User: The target is Protein ApaG: MKEFFQHAATTDGVTVRVAVNYLPEQSHPDAGKWFWVYHIRIENASHEPLRLRTRHWRITDGRGVVSHVDGEGVVGEQPLLAPGQSHDYVSGCPLTTPFGSMEGFYTFERADGEPAEVRIPFFPLAAPETAEGRSPR
The starting design is a 72-residue minibinder: SMEKDFQFFEKLYKKLMAVAPEEDKEEVRKLREKIVKAFKNGDQELFNKLLKKFIKLMLLILIKEGLLIEVQ

Predicted complex (target, then binder):
Amino acid sequence: MKEFFQHAATTDGVTVRVAVNYLPEQSHPDAGKWFWVYHIRIENASHEPLRLRTRHWRITDGRGVVSHVDGEGVVGEQPLLAPGQSHDYVSGCPLTTPFGSMEGFYTFERADGEPAEVRIPFFPLAAPETAEGRSPR
Amino acid sequence: SMEKDFQFFEKLYKKLMAVAPEEDKEEVRKLREKIVKAFKNGDQELFNKLLKKFIKLMLLILIKEGLLIEVQ
């Protein structure tokens, strides 16, 4: 393994990094269930403090069906990232196909209360060929 | 950096051990021992491999226990 985080996007000095892995133990391909774990690091290299308020996901499965997830915080937290600080969290994504993708953005709150949108990089969700099950495609 | 990754790992380990069932704690402790050794040896490749393994184990335990608060 060369790099821990394979995907990154930077918005106005804030970098979002993603490491994604298929989780075979939580997946049941014969039952049409596949699961991925992703680790996100958000690095605030801007000169202003930012508080994470909301997350917004666009999740596309292998049939092209798009699902949207909009919620407050990440794993129950709305972290304040001072200049130079980072926040990490881990979560997962279930699909009913052996591949798909995720992308989206966070809305942060600036010190003056104005929103700042920070992109989450697009990343594919791919199961290895040995985890093929019943694929609807 | 490896130091930041280790600090994050220690946070995850504390959180997991506070909620993991007793039957899982020994496996988690054993993996932590390997991670600490890899960190102390400066073995970044092994450390990264073990950290990924730990994150997978943690999620399996949390999901089994119905404790994964957020999916996506």

Model: All structures here are generated by a model, and the effects on binding are predicted from them rather than measured.

User: What does V71N do to the binder?

Model: Val71, in the C-terminal tail, has no assignable contacts because the starting design cannot be placed reliably on the target. Predicted affinity is about the same with asparagine, and the placement stays uncertain. The start remains the reference, the best design so far, on which each edit is made.

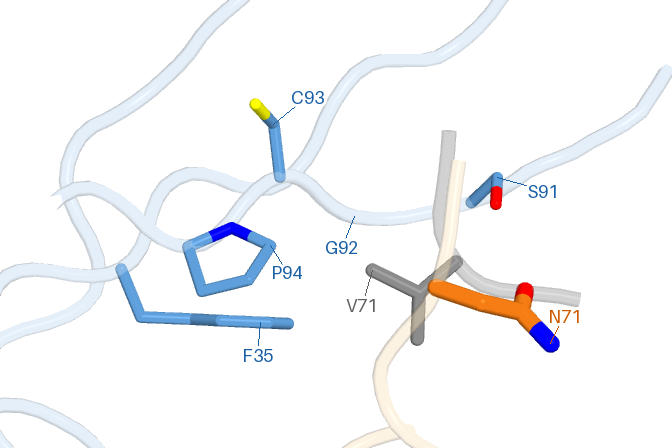
V71N near target Ser91 and Cys93, with the old side chain gray, the new one orange and target residues blue. These views use one predicted model apiece and draw its polar contacts as dashes; the text counts only contacts that most of the models share.

User: And Q72T?

Model: Gln72, the binder's last residue, likewise has no reliable contacts. Threonine leaves predicted binding essentially unchanged, and the model still settles on no pose.

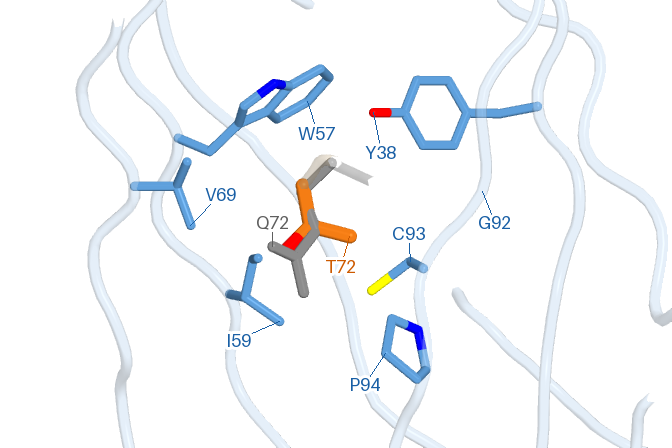
Q72T with target Tyr38, Trp57 and Ile59.

User: What about Q72S?

Model: This replaces the same unplaced glutamine, and predicted affinity increases greatly. Ser72 lies against target Arg55, Val74, Val75 and Tyr89. Its backbone hydrogen-bonds to target Tyr38, Trp57, Tyr89 and Ser91, and its hydroxyl to the Val75 backbone. Threonine also has a hydroxyl, so serine's smaller size probably lets the terminus fit. This variant becomes the reference.

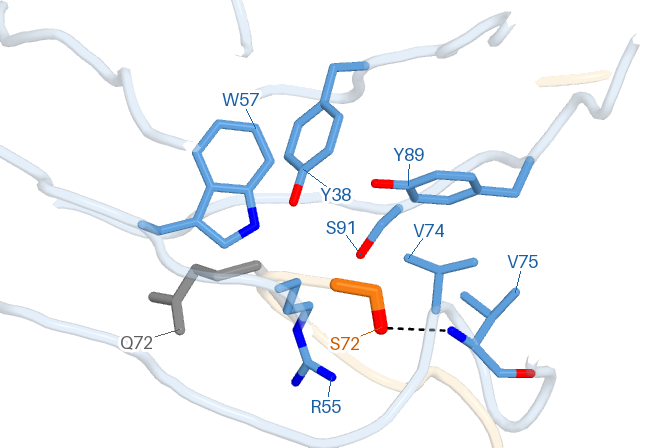
Q72S with target Tyr38, Trp57, Val75 and Tyr89.

User: How does I63G fare?

Model: Ile63, in the binder's third helix, rests on target Gln26 and Phe35. The variant is far less likely to bind, by the model, and has no dependable pose. Glycine probably costs both hydrophobic packing and helix stability.

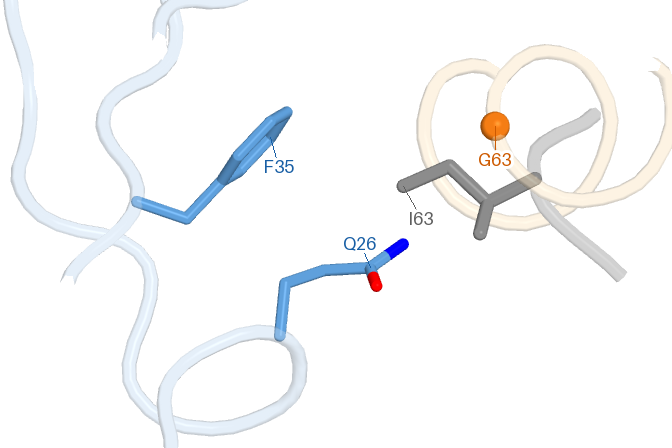
I63G with target Gln26 and Phe35.

User: What happens with Q44M?

Model: Gln44, earlier in that helix, makes no consistent contact with the target. The edit is predicted to be very harmful. Methionine finds no steady partner either, while the tail shifts: binder Ile69 loses its backbone hydrogen bond to target Ser91, and binder Glu70 trades target Phe35 and Pro94 for Arg55 and Ser91. Local contacts do not explain this result.

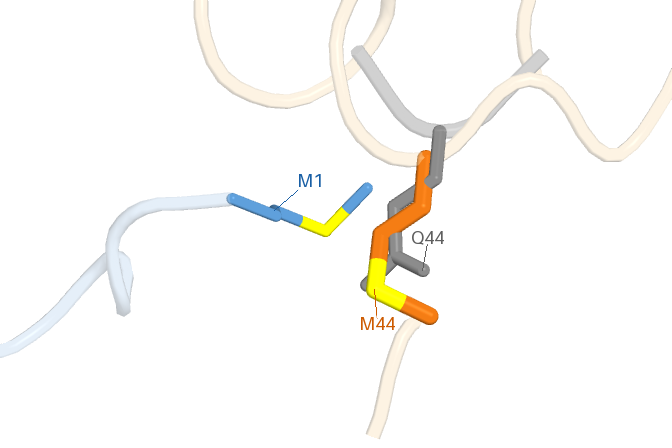
Q44M with target Met1.

User: And L59A?

Model: Leu59, in the third helix, touches target Val37 and Val90. Alanine is predicted to improve binding and joins the reference. It keeps only the Val37 contact, while binder Lys52 moves from target Phe4 to Asn21. A smaller side chain may let the helix settle better against the target's strands.

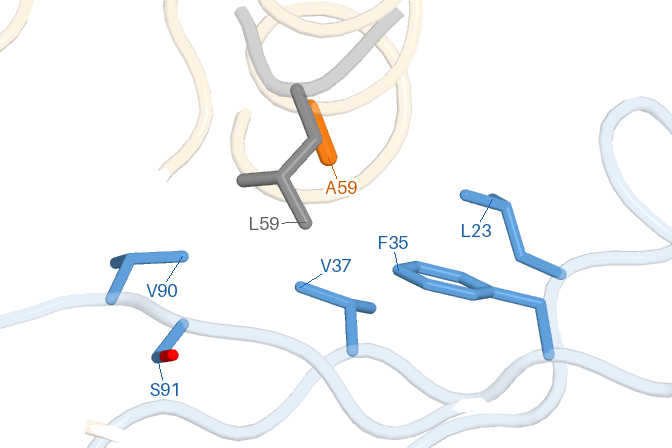
L59A with target Val37 and Val90.

User: What does N48D change?

Model: Asn48, in the same helix, lies against target Phe4. The edit is predicted to be harmless but brings no gain, so it is not kept. Aspartate, similar in shape, preserves that contact.

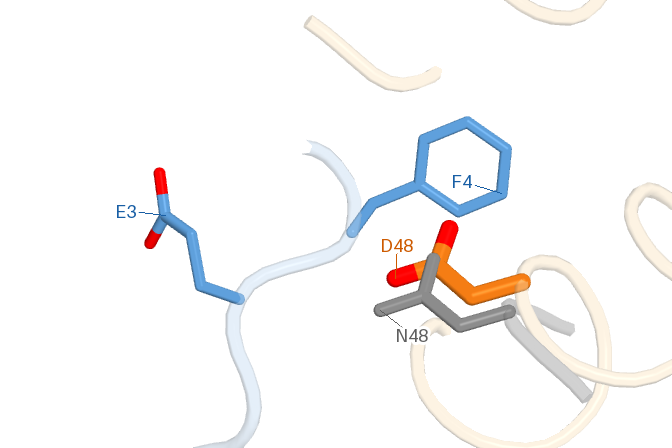
N48D with target Glu3 and Phe4.

User: How about E70N?

Model: The tail's Glu70 leans on target Phe35 and Pro94. Predicted affinity holds steady, and the reference stands. Asparagine touches the same pair, suggesting that the charge is dispensable.

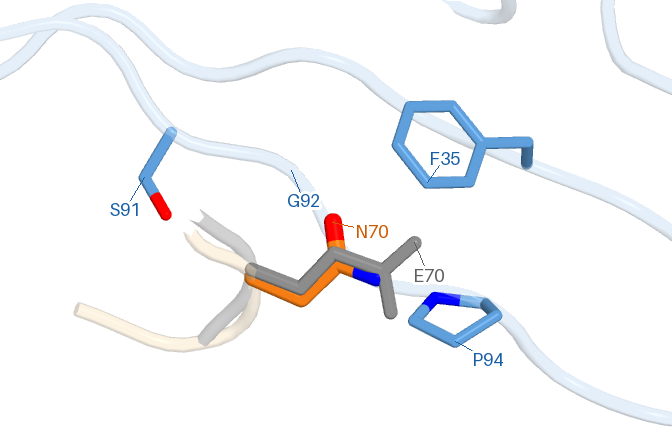
E70N with target Phe35 and Pro94.

User: And K52F?

Model: Lys52, in the third helix, contacts target Asn21. Phenylalanine is predicted to impair binding, although it reaches target Met1, Phe4 and Ala19 as well as Asn21. A rigid aromatic ring may suit this partly polar spot poorly; touching more residues need not mean a better fit.

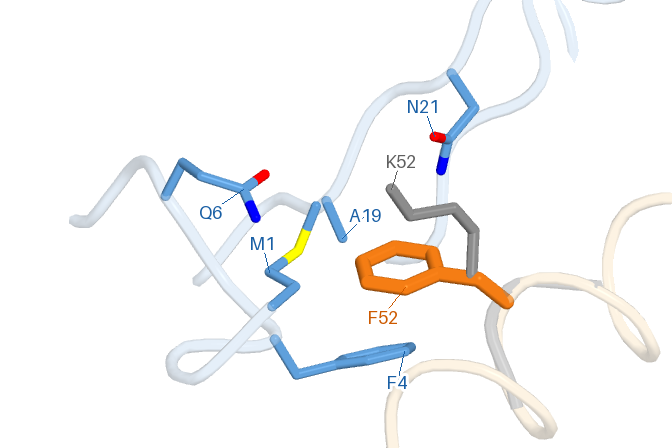
K52F with target Met1, Phe4, Ala19 and Asn21.

User: What comes of S1Q?

Model: The binder's Ser1 only grazes target Met1. By the model, the variant is about as likely to bind as the reference, which stays. Glutamine merely brushes target Arg41, so this end seems peripheral.

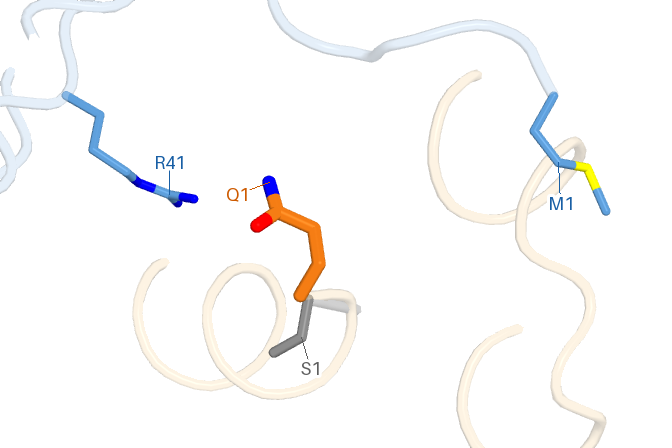
S1Q with target Met1 and Arg41.

User: What about V71T?

Model: In the reference, Val71 nestles against target Trp57, Val69 and Cys93, while its backbone hydrogen-bonds to target Arg55, Ser91 and Gly92. Predicted binding hardly changes, and valine stays. Threonine keeps those bonds and swaps Trp57 for target Ile59, probably tolerated because it shares valine's branched shape.

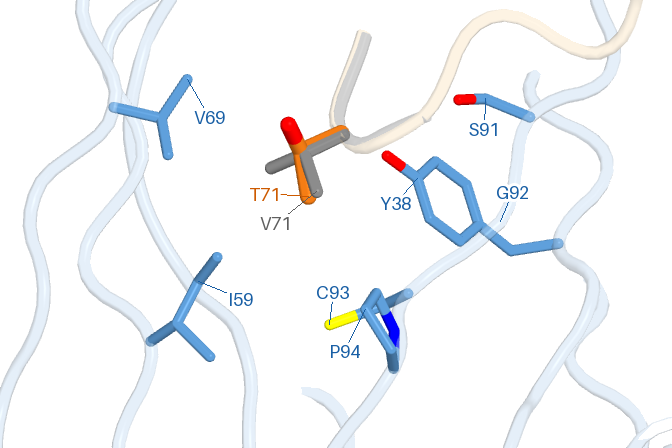
V71T with target Ile59, Val69 and Cys93.

User: And S72Y?

Model: Ser72 ties the binder's terminus to target Tyr38, Trp57, Val75, Tyr89 and Ser91 through hydrogen bonds. Predicted affinity decreases sharply with tyrosine. It lies instead on target Ile59, Val69, Cys93 and Pro94, its backbone bonding to Arg55 and Gly92, much as binder Val71 does in the reference. The ring seems too large for serine's site and apparently pushes the tail out of register.

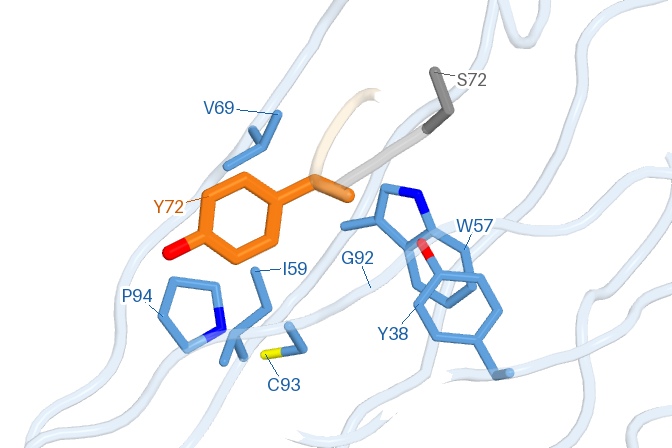
S72Y with target Ile59, Val69, Cys93 and Pro94.

User: How does I55F do?

Model: Ile55, midway along the third helix, sits on target Val90. The edit is predicted to impair binding severely, and the binder can no longer be placed with confidence. There is probably too little room for a ring between helix and sheet here.

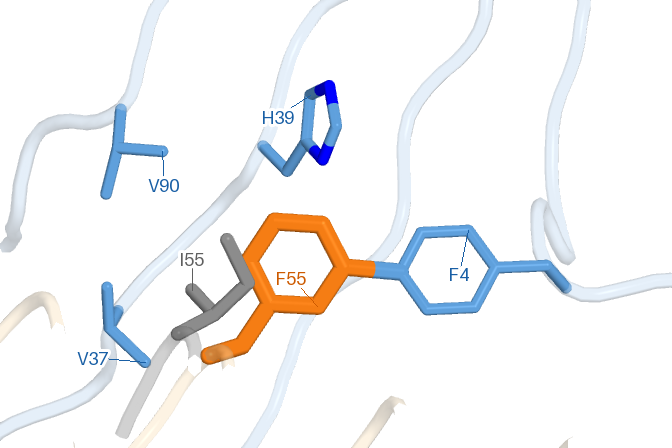
I55F with target Val37, His39 and Val90.

User: What does L68F do?

Model: Leu68, in the loop after that helix, touches target Phe35. With phenylalanine the design is more likely to bind, by the model, and becomes the reference. The ring keeps the Phe35 contact and extends to target Ser91 and Gly92, plausibly covering this patch of strand more fully.

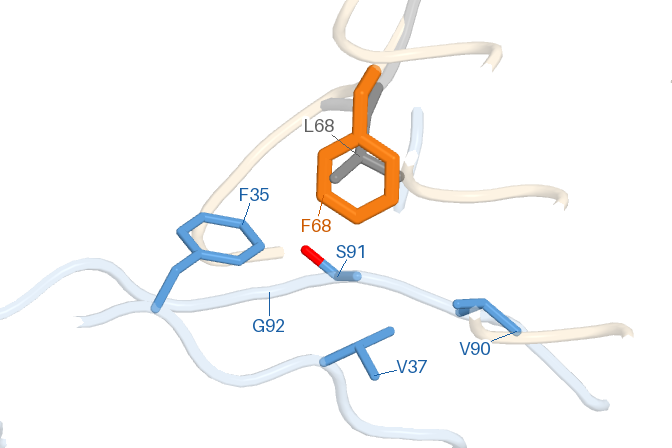
L68F with target Phe35, Ser91 and Gly92.

User: And E70P?

Model: Binder Glu70 still rests on target Phe35 and Pro94. The edit is predicted to be neutral and is not carried forward. Proline only skims target Ser91 and Gly92, so glutamate's packing appears to contribute little.

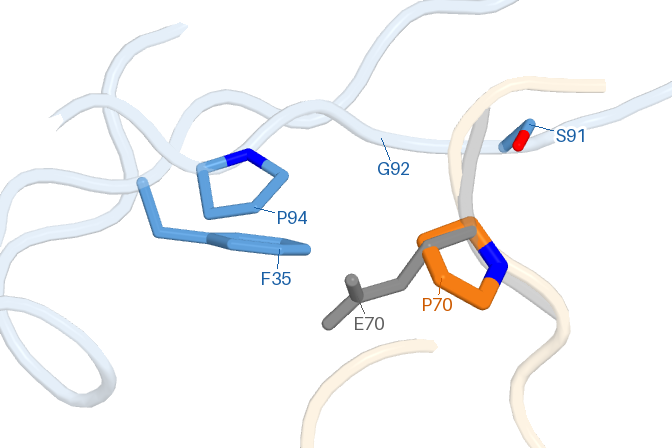
E70P with target Phe35, Ser91, Gly92 and Pro94.

User: What about K52A?

Model: Binder Lys52 lies against target Asn21. Shortening it leaves predicted affinity about level, and the reference keeps lysine. Alanine scarcely reaches target Phe4 and Asn21, which suggests that phenylalanine's penalty here comes from adding the ring rather than losing the lysine.

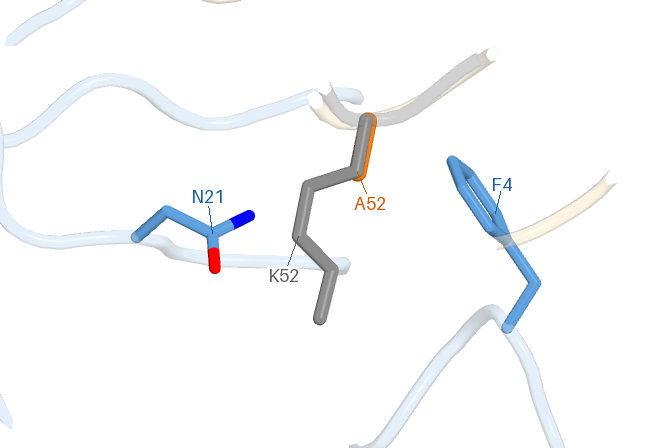
K52A with target Phe4 and Asn21.

User: How does I63T fare?

Model: Binder Ile63 spans target Gln26 and Phe35. Threonine is predicted to be very harmful. It holds Gln26 but loses Phe35, and binder Leu60 comes away from target Leu23, despite added packing elsewhere. Together with glycine's result, this points to a need for hydrophobic bulk against Phe35.

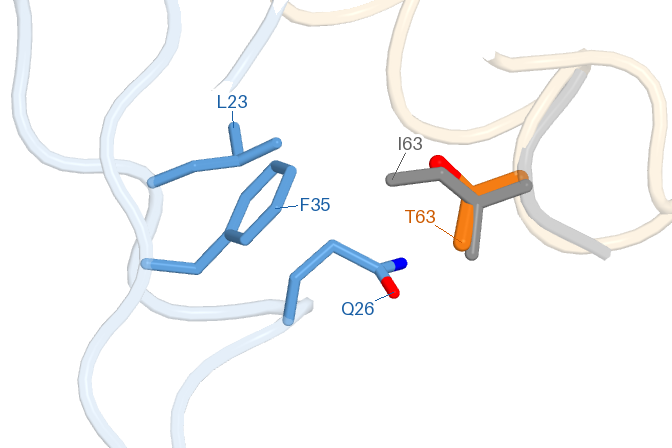
I63T with target Leu23, Gln26 and Phe35.

User: And F8G?

Model: Phe8, in the binder's first helix, presses on target His39 and Asp88. Predicted affinity increases, making this variant the reference. Glycine hardly meets Asp88, but binder Leu12 now reaches His39, and binder Lys11 hydrogen-bonds to the backbone of target Ser86. Binder Lys4 exchanges its bond to Ser86 for one from its backbone to target Arg41, while binder Met58 leaves target Val90. Removing the ring may let the neighbouring residues seat better.

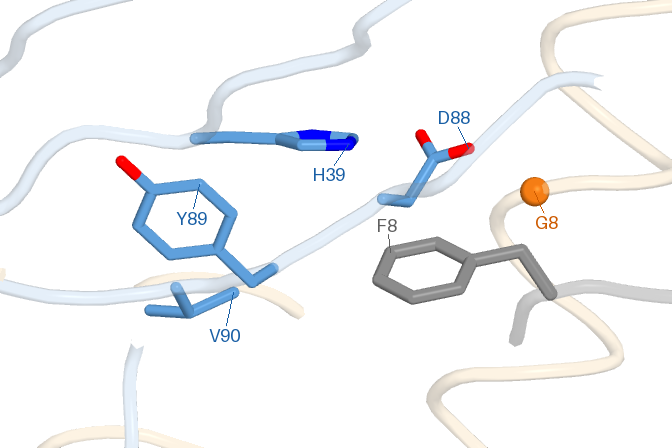
F8G with target His39, Asp88 and Val90.

User: Which design is best overall, and what does this target want from a binder?

Model: The best carries F8G+L59A+L68F+Q72S and is far more likely to bind than the start, by the model, with a confidently predicted interface.

Its sequence is: SMEKDFQGFEKLYKKLMAVAPEEDKEEVRKLREKIVKAFKNGDQELFNKLLKKFIKLMALILIKEGLFIEVS

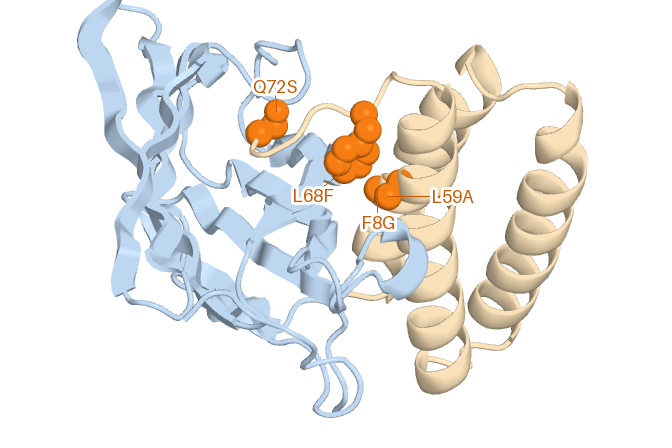
The final complex, with the target pale blue, the binder pale orange and side chains that differ from the start as orange spheres.

Above all, the predictions favor a tail that hydrogen-bonds through its backbone around target Ser91 and ends in a small, polar serine at binder position 72; glutamine, threonine and tyrosine all fare far worse there. In that tail, position 71 accepts valine or threonine, 70 is permissive, and 68 prefers phenylalanine to leucine beside target Phe35.

Along the binder's third helix, they favor hydrophobic side chains of matched size: Ile63 against target Phe35, Ile55 against target Val90 and a small Ala59 over target Val37. In the first helix, glycine is preferred to phenylalanine at position 8. Nearby, binder Leu12 covers target His39, and binder Asp5 and Lys15 form salt bridges with target Arg41 and Glu77, though no variant tests those positions.

The predictions argue against aromatic rings at binder positions 52, 55 and 72, a tiny or polar residue at 63 and, for reasons the contacts leave unclear, methionine at 44.